# A minibinder against a Streptomyces GDSL lipolytic protein, swap by swap

The surface this binder covers is made mostly of loops, with a few helical residues at its edges. It includes a pair of histidines, a patch built around a tryptophan, and a stretch rich in proline and arginine near the C-terminus, here called the tail. The target is a G-D-S-L family lipolytic protein from Streptomyces, and the sequence shown may be just one domain of it.

Target sequence: MPLGDSITDGHNAYPGGYRVALRQRLAADGHAVDFVGSLANGPVELGTRHHEGHSGWRIDQLDAHIRAWLRHSVPRTVLLLIGTNDMNQNYDTAQAPTRLARLIDHIQEARPVCEVFVATVPPQSNPTRERRVKAYNAALPEVVAAKGQRVHLVDMYDAMTTADLADGIHPNQAGHEKMARVWHGALRAVHAALTPAVSSPATCQAPRRPGRRIPAAPAE

The binder is a helical miniprotein of 68 residues that meets this surface mainly through its second and third helices.

Starting design: MKKVTLKTIKELEKESKNLKDFEKIFKIIDEIEDWFYSVMNDKYIDLIFLFDEVKAKVEIKYLDKYYP

Here is the predicted structure of the unmutated complex.
């Protein structure tokens, strides 16, 4: 389950985000993986285009829905990258690591056998937001270390520079490819994370949000 | 561009009852978001946060109905 915000979604310029290159890397290693979640976007060659990347969302907003998503999607592995909007919105940033710790606890309670990969958030070009990002990321090693053997820290921050950003916040194509490489390396280190789940489309009867497309602007 | 306001999105959210209503609103939301990212800079960051709050209300209503 790709879990996060607009960085996981990939937004308009990079539909599917890092999930495109990550799926390609895993397929090249002989791993047939299904991405799961309530949202879907990206190219048809992605296969299952599902994710839980909610553009503009904070840690607390994911935490409010995480139990429902885990019941419907039943993931084996979670790729968690969240906190960028908490920093952007200046949303009680001192408590953001505590909110993250609670979100991880709720994932573990709902899915005790789930492997959870927790990424540091990417750098930002704005100095004020970047200072908040550094403080948040510095707290993540302690948060993850307290969660036991199934929760893994992923250093996404150090794999990227501001040159890998399209707009000073969101990854460009090179940024998404670097993120896919980092996720791939972390997943390969944990055998249980890549054990095939039961290959069925999300068997949830609830409909999914329509996949993002890049619409042409209407003529005025 | 059609004149679409945050008030219009809030009104459509209140009336949303089925998948077709949500598909219509999400299409409008996606078009506005694509515009914001095409013009992204520090001048528009506070407007993006206001838009994100309205978008989240629509997504929450959708999730509460279809992902209980």
């Amino acid at each position: 389950m790709p879990l996060g915000d607009s960085i996981t979604d990939g937004h308009n310029a990079y539909p599917g985000g890092y999930r495109v290159a990550l799926r390609q890397r895993l397929a090249a290693d002989g791993h047939a993986v299904d991405f799961v979640g309530s949202l879907a976007n990206g190219p048809v060659e992605l296969g299952t285009r599902h994710h839980e990347g909610h553009s503009g969302w904070r840690i607390d907003q994911l935490d409010a829905h995480i139990r429902a998503w885990l019941r419907h999607s039943v993931p084996r592995t979670v790729l968690l990258l969240i906190g960028t909007n908490d920093m952007n919105q200046n949303y009680d940033t001192a408590q953001a690591p505590t909110r993250l710790a609670r979100l991880i606890d709720h994932i573990q309670e709902a899915r005790p056998v789930c492997e959870v990969f927790v990424a540091t958030v990417p750098p930002q070009s704005n100095p004020t937001r970047e200072r908040r990002v550094k403080a948040y990321n510095a707290a993540l090693p302690e948060v993850v270390a307290a969660k036991g053997q199934r929760v893994h820290l992923v250093d996404m921050y150090d794999a990227m520079t501001t040159a890998d950003l399209a707009d000073g916040i969101h990854p460009n194509q090179a940024g998404h490819e670097k993120m896919a490489r980092v996720w791939h390396g972390a997943l390969r280190a944990v055998h249980a994370a890549l054990t095939p789940a039961v290959s069925s489309p999300a068997t949830c009867q609830a409909p999914r949000r329509p996949g993002r497309r890049i619409p042409a602007a209407p003529a005025e | 561009m059609k004149k679409v306001t945050l008030k219009t999105i809030k009104e459509l959210e209140k009336e949303s009852k089925n998948l077709k209503d949500f598909e219509k609103i999400f299409k409008i939301i996606d078009e506005i978001e694509d515009w914001f990212y095409s013009v992204m800079n520090d001048k528009y960051i506070d407007l993006i946060f206001l838009f994100d709050e309205v978008k989240a209300k629509v997504e929450i209503k959708y999730l509460d109905k279809y992902y209980p």

All the structures and binding effects described here are predictions, and none has been measured. Each trial makes a swap in the running best, initially the starting design, and is judged against it.

## Along helices 2 and 3

Trial 1 makes the swap K27L in helix 2, where the binder's lysine has no lasting contact with the target. The modelled interface deteriorates sharply. The variant cannot be placed reliably on the target, so there are no new contacts to read. Exchanging a charged side chain for a greasy one may change how the helix presents itself, but the contacts do not explain the result.

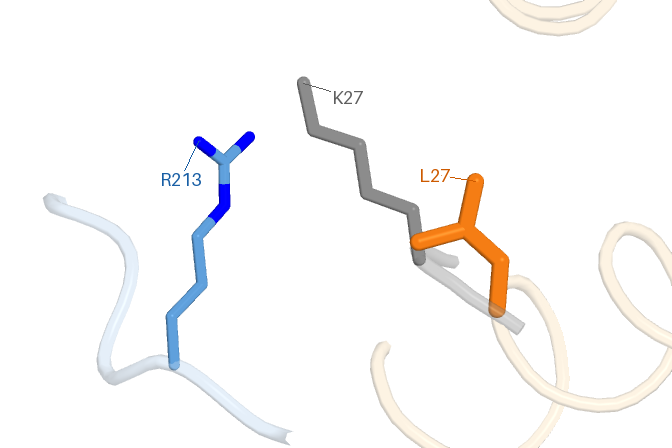
The K27L variant laid onto the earlier design's pose near target R213, with the old side chain in gray, the new one in orange and the target residue in blue. In every panel, a dashed line is a polar contact in that particular model; the description keeps to bonds found in a majority of the models.

Trial 2 tries K55M in helix 3. The binder's K55 rests against the target's S55 and hydrogen bonds to its backbone. By the model, this variant is far less likely to bind, and no dependable binding mode emerges. Methionine has much of lysine's reach but neither its charge nor its ability to donate a hydrogen bond, which suggests that the amino group is what this site needs.

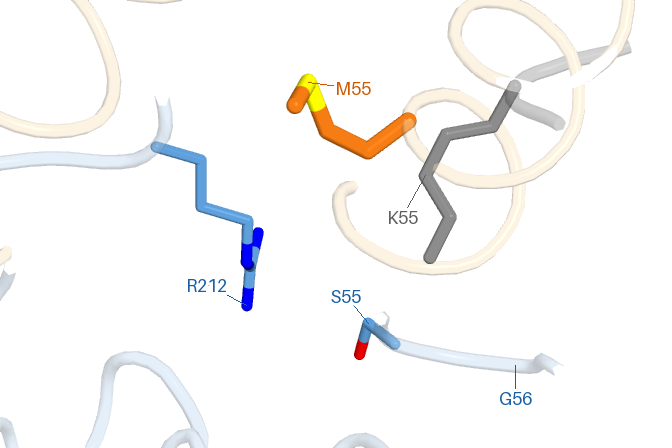
The binder's K55M swap beside target S55, G56 and R212.

In trial 3 the swap is I45L, at a helix 3 isoleucine that only grazes the target's R129 and I169. The modelled interface is essentially unchanged in quality, and the starting design remains the running best. Leucine grazes the same residues. Elsewhere, binder E33 comes to lie against target H11, while binder D52 and K55 lose their packing against target G56 and S55, respectively. In this pose, position 45 probably sits too far out for the branching of its side chain to matter.

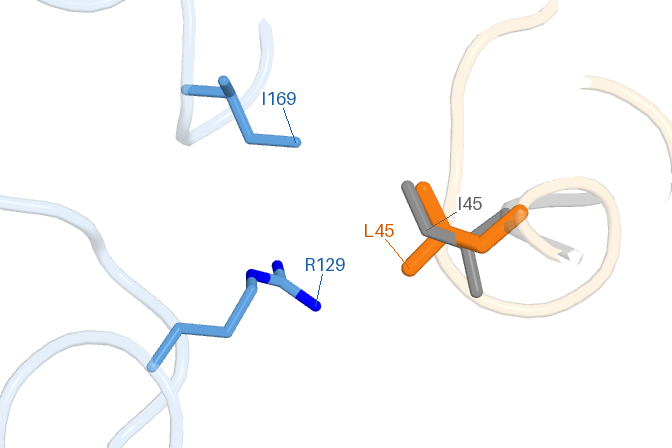
I45L on the binder, shown with target R129 and I169.

## Facing the target's tail

Trial 4 lengthens an acid in helix 2 with D30E. The binder's aspartate forms salt bridges with the target's R209 and R212 and also leans on R212. The swap makes the design much less likely to bind, by the model, and leaves its position on the target uncertain. Since the charge is the same, geometry is the likely cause: an extra methylene could carry the carboxylate past the point where both arginines can reach it.

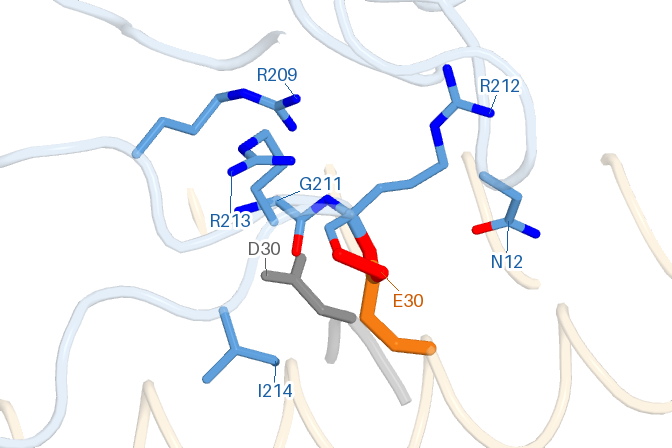
The binder's D30E swap among target N12, R209, R212 and neighbouring tail residues.

Trial 5 is Y62N, toward the end of helix 3. This binder tyrosine hydrogen bonds to the target backbone at P207, R208 and R209, and lies along R208 and R209. A large deterioration of the modelled interface follows, with no trustworthy arrangement of the two chains. Asparagine can make hydrogen bonds, but it is probably too short to make these, and it has no broad ring to lay against the tail.

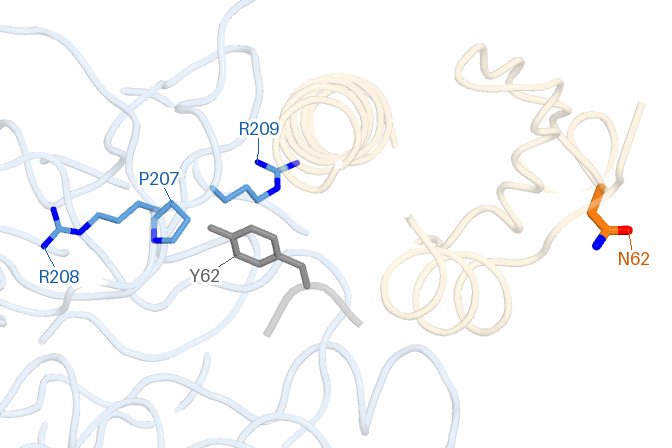
The Y62N variant laid onto the earlier design's pose, with target P207, R208 and R209.

## The start of helix 3

Trial 6 introduces I48M, replacing a binder isoleucine that makes no persistent contact with the target. The modelled interface improves, and this variant becomes the running best. The methionine has no persistent contact either, but binder Y37 gains a hydrogen bond to target H11. The benefit therefore looks indirect. A flexible, unbranched side chain may let the helices settle a little differently, although the contacts do not establish that.

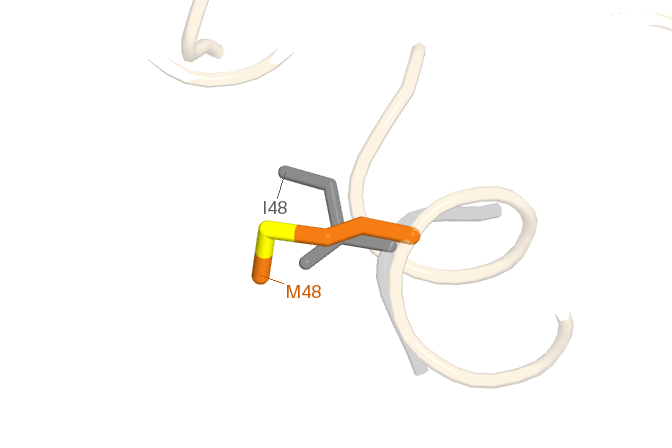
The binder's I48M swap, with no target residue near enough to be drawn.

Trial 7 adds D42E to the design carrying M48. The binder's aspartate here makes a salt bridge with the target's R129. By the model, the new design is more likely to bind, so E42 is carried forward too. The pose shifts, and the glutamate lies against target D167 instead of pairing with R129. Binder Y37 gains a hydrogen bond to target H170, and binder M40 reaches target Y14 and A166. In exchange, binder L19 leaves target P207, binder F49 leaves target Q89, and binder D34 loses a hydrogen bond to target N12.

Bringing two acids together is unlikely to help in itself. The gain more plausibly comes from the shift, which engages the binder's Y37 and M40 more closely with the target loop running from A166 to H170.

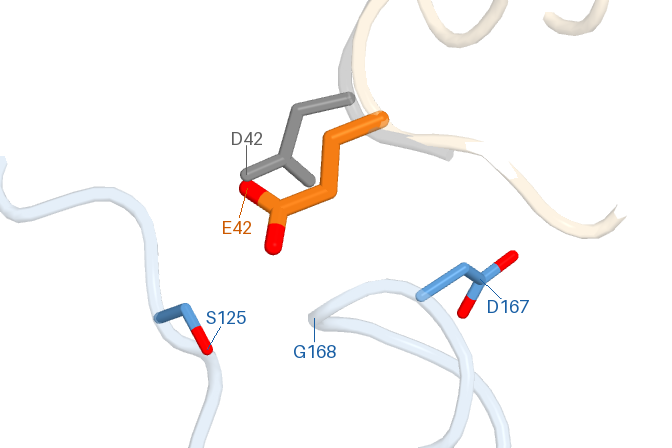
D42E with the old binder laid onto the new pose, beside target S125, D167 and G168.

## The histidines and the tryptophan patch

Trial 8 tests Y37R in helix 2. In the running best, this tyrosine both nestles against and hydrogen bonds to the target's H11 and H170. The modelled interface deteriorates badly. Arginine still touches both histidines but hydrogen bonds to neither. Binder E33 gains packing and a hydrogen bond with target H11, and binder D34 regains its hydrogen bond to target N12, while binder M40 and E42 lose contact with target Y14 and D167, respectively. Simply filling the space appears to be insufficient: a rigid ring tipped with a hydroxyl probably suits the histidines better than a flexible cation does.

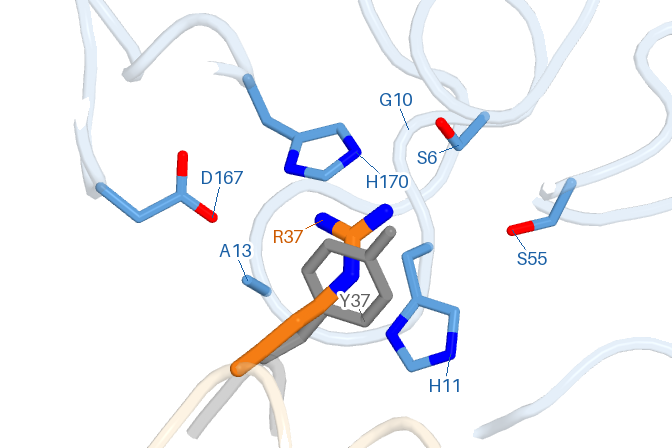
The binder's Y37R swap with target H11, H170, D167 and nearby residues.

Trial 9 places E59P in helix 3, where the binder's glutamate lies against the target's W57 and hydrogen bonds to it. Binding becomes far less likely, by the model, and no convincing complex is predicted. Proline cannot reproduce the side-chain hydrogen bond, and it also lacks the backbone NH that a helix needs. Either loss could be responsible.

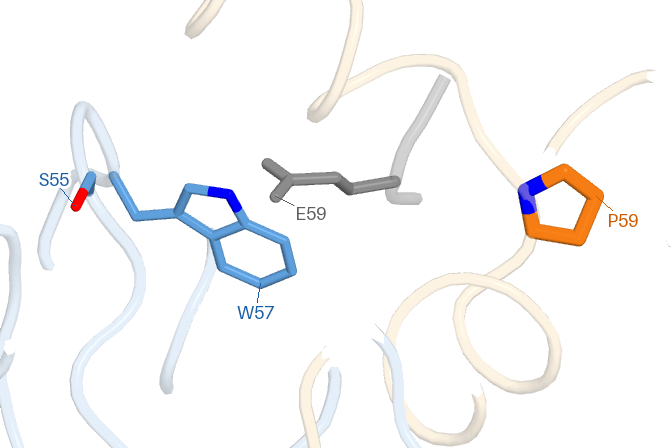
The E59P variant laid onto the earlier design's pose, near target S55 and W57.

Trial 10 makes E59I, replacing the same glutamate with its packing and hydrogen bond to target W57. Here too the modelled interface deteriorates severely, and the binder has no well-defined place on the target. Isoleucine is much easier on a helix than proline and could in principle pack against a tryptophan. Taken together, the two swaps point to the acidic group as the missing feature, perhaps both for its hydrogen bond and for its charge near the target's basic tail.

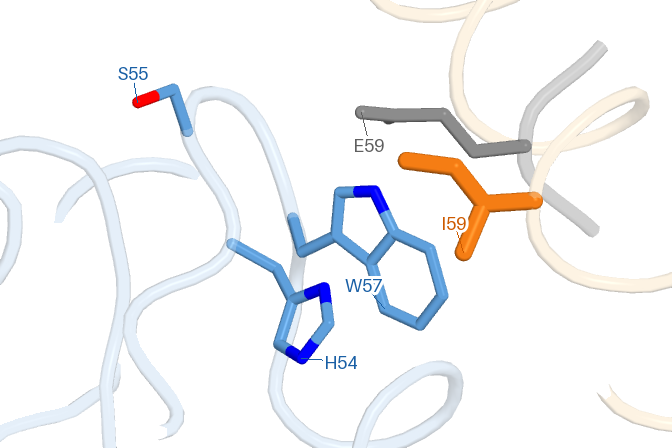
The E59I variant laid onto the earlier design's pose, with target H54, S55 and W57.

## Around the turn between helices 2 and 3

Trial 11 is D34Q in helix 2. The binder's D34 has a backbone hydrogen bond to the target's N12 and a salt bridge with R212. The result is much less likely to bind, by the model. Glutamine only brushes R212. Binder E59 picks up contact with target R209, but binder Y37 loses its hydrogen bond to target H170 and binder M40 leaves target Y14. Removing the charge probably releases a tether to the tail, with effects that travel along the helix, though the added length may also contribute.

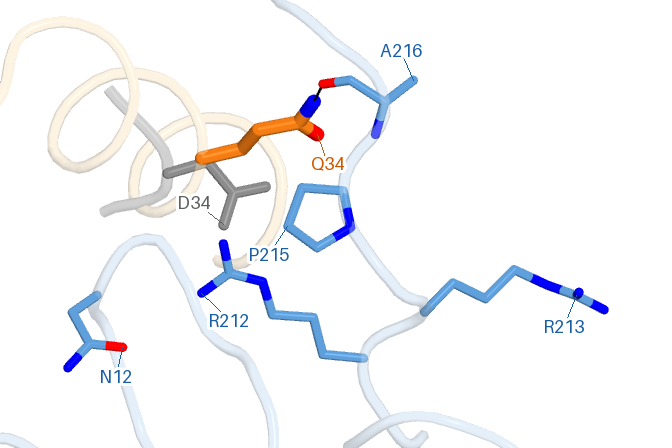
The binder's D34Q swap near target N12, R212 and R213.

Trial 12 applies I45L to the running best, which now carries M48 and E42. In this design the binder's isoleucine sits against the target's D167 and I169. The modelled interface improves, and L45 joins the running best. Leucine keeps both contacts. Further along helix 3, binder E53 now meets target Q89, binder E59 meets target R209 and binder L63 meets target P207, while binder Y37 gives up its hydrogen bond to target H11.

The same swap made no real difference in trial 3, when this position hardly reached the target. Now that it is in contact, the shape of the side chain plausibly affects how the whole helix lies. A neutral result need not hold once the rest of a design has changed.

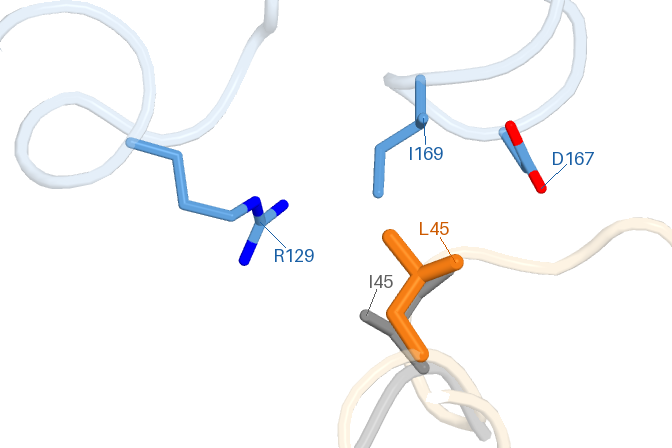
I45L on the binder, shown with target R129, D167 and I169.

Trial 13 makes M40K in the loop joining the two helices. The binder's methionine is tucked against the target's A13, A166, D167 and H170. By the model, the chance of binding falls steeply. The binder adopts a different pose, in which the lysine just skims target A13. One might expect lysine to pair with target D167, but no such bridge appears. The site seems to want an uncharged side chain, presumably because partly burying an ammonium group costs more than the nearby acid can repay.

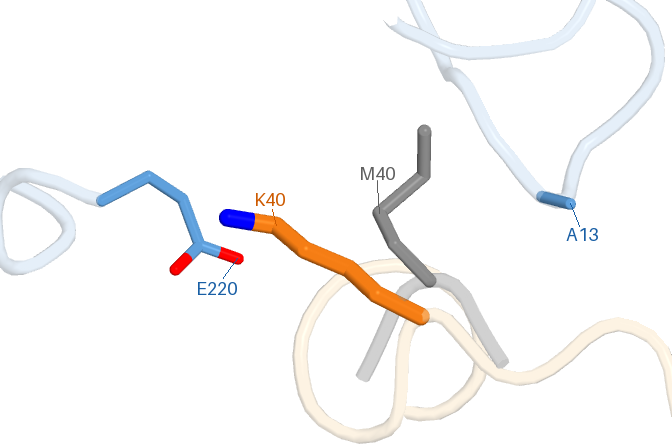
M40K with the old binder laid onto the new pose, beside target A13 and E220.

## The aromatic residues beside the tail

Trial 14 tries F26K in helix 2, where the binder's phenylalanine covers the target's R209 and P210. The variant is about as likely to bind as before, by the model, and the running best keeps F26. Lysine lies against target I214 instead, and other contacts move down the tail with it. Binder D30 trades its salt bridge with target R209 for one with R213, and binder E59 moves from target R209 to I214. Binder Y67 gains a hydrogen bond to the backbone of target A216, while binder E23 leaves target P210. The tail appears flexible enough to offer an alternative arrangement of similar worth.

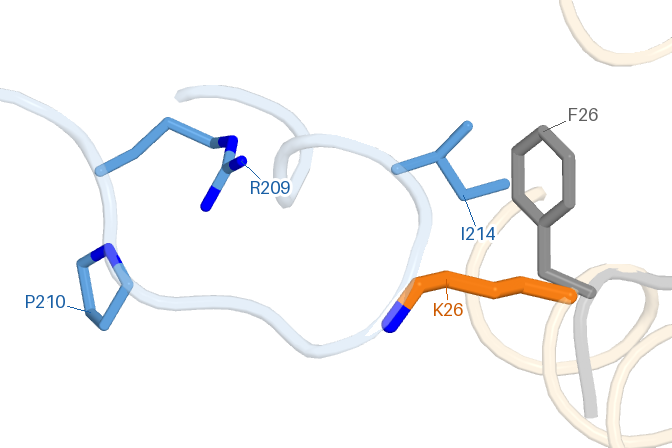
The binder's F26K swap with target R209, P210 and I214.

Trial 15 makes Y62Q, at a binder tyrosine that by now rests on the target's R209 and P210. The modelled interface deteriorates greatly, leaving no reliable docking to inspect. Glutamine reaches further than the asparagine of trial 5, yet neither amide stands in for tyrosine. Because the tyrosine's contacts in this design are packing alone, its large aromatic surface is the likeliest thing being missed.

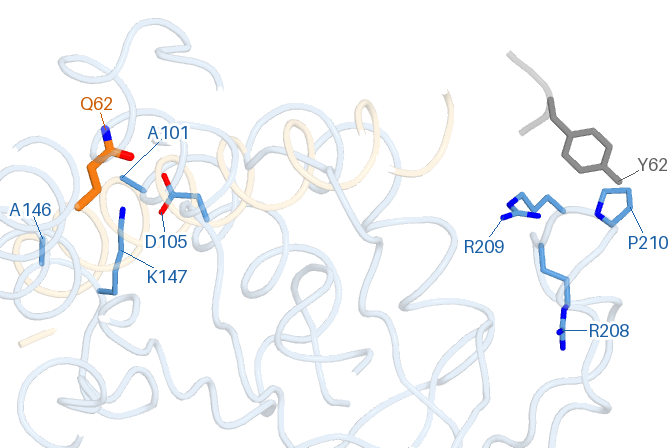
The Y62Q variant laid onto the earlier design's pose, with target residues including R208, R209 and P210.

Trial 16 makes F26E, again replacing the binder ring that covers target R209 and P210. By the model, this design is far less likely to bind, and its placement on the target is unresolved. An acid might seem a natural partner for an arginine-rich tail, yet lysine is the substitute this position tolerates, so loss of the ring cannot be the whole story. Glutamate may be unable to support the alternative packing, or may repel the binder's own E23 and D30 on the same helical face. The contacts do not settle the matter.

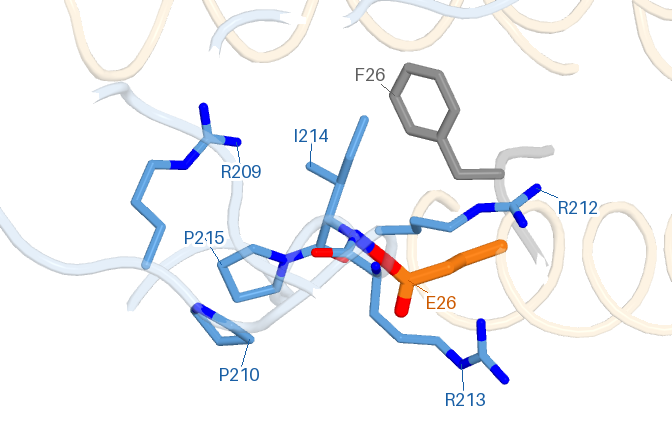
The binder's F26E swap beside target R209, P210, R212 and adjacent tail residues.

## The whole interface

The best design overall comes from trial 12 and carries I48M, D42E and I45L. It is far more likely to bind than the starting design, by the model, and its interface is predicted with confidence. The three swaps cluster at the start of helix 3, and in this complex the binder's M48 also reaches the target's H170.

Final design: MKKVTLKTIKELEKESKNLKDFEKIFKIIDEIEDWFYSVMNEKYLDLMFLFDEVKAKVEIKYLDKYYP

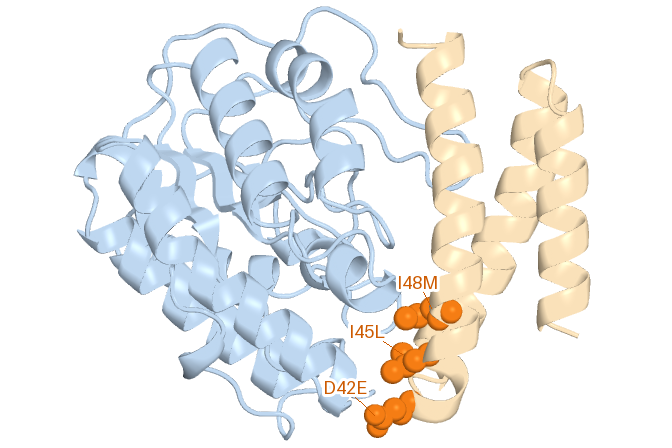
The whole final complex, with the target in pale blue, the binder in pale orange and the side chains that differ from the start as orange spheres.

## What this target wants from a binder

Around the target's H11 and its loop from A166 to H170, the predictions favor a tyrosine at binder position 37 and an uncharged methionine at 40, with glutamate at 42, leucine at 45 and methionine at 48 alongside. The leucine helps only in the design that already has E42 and M48. At the target's S55 and W57, they favor side chains that can hydrogen bond: lysine at binder position 55 and glutamate at 59. The binder's I60 and L63 add nonpolar packing against W57, though neither is varied here. Toward the tail, they favor short acids at binder positions 30 and 34 and an aromatic ring at 62, while position 26 accepts phenylalanine or lysine.

The predictions argue against a positive charge at binder position 37 or 40, nonpolar replacements at 55 or 59, amides at 34 or 62, and glutamate at 26 or 30. They also disfavor leucine at 27, despite that position's lack of a lasting contact. Matching the target's charge is not enough on this surface, where the length and shape of a side chain also seem to decide whether it fits.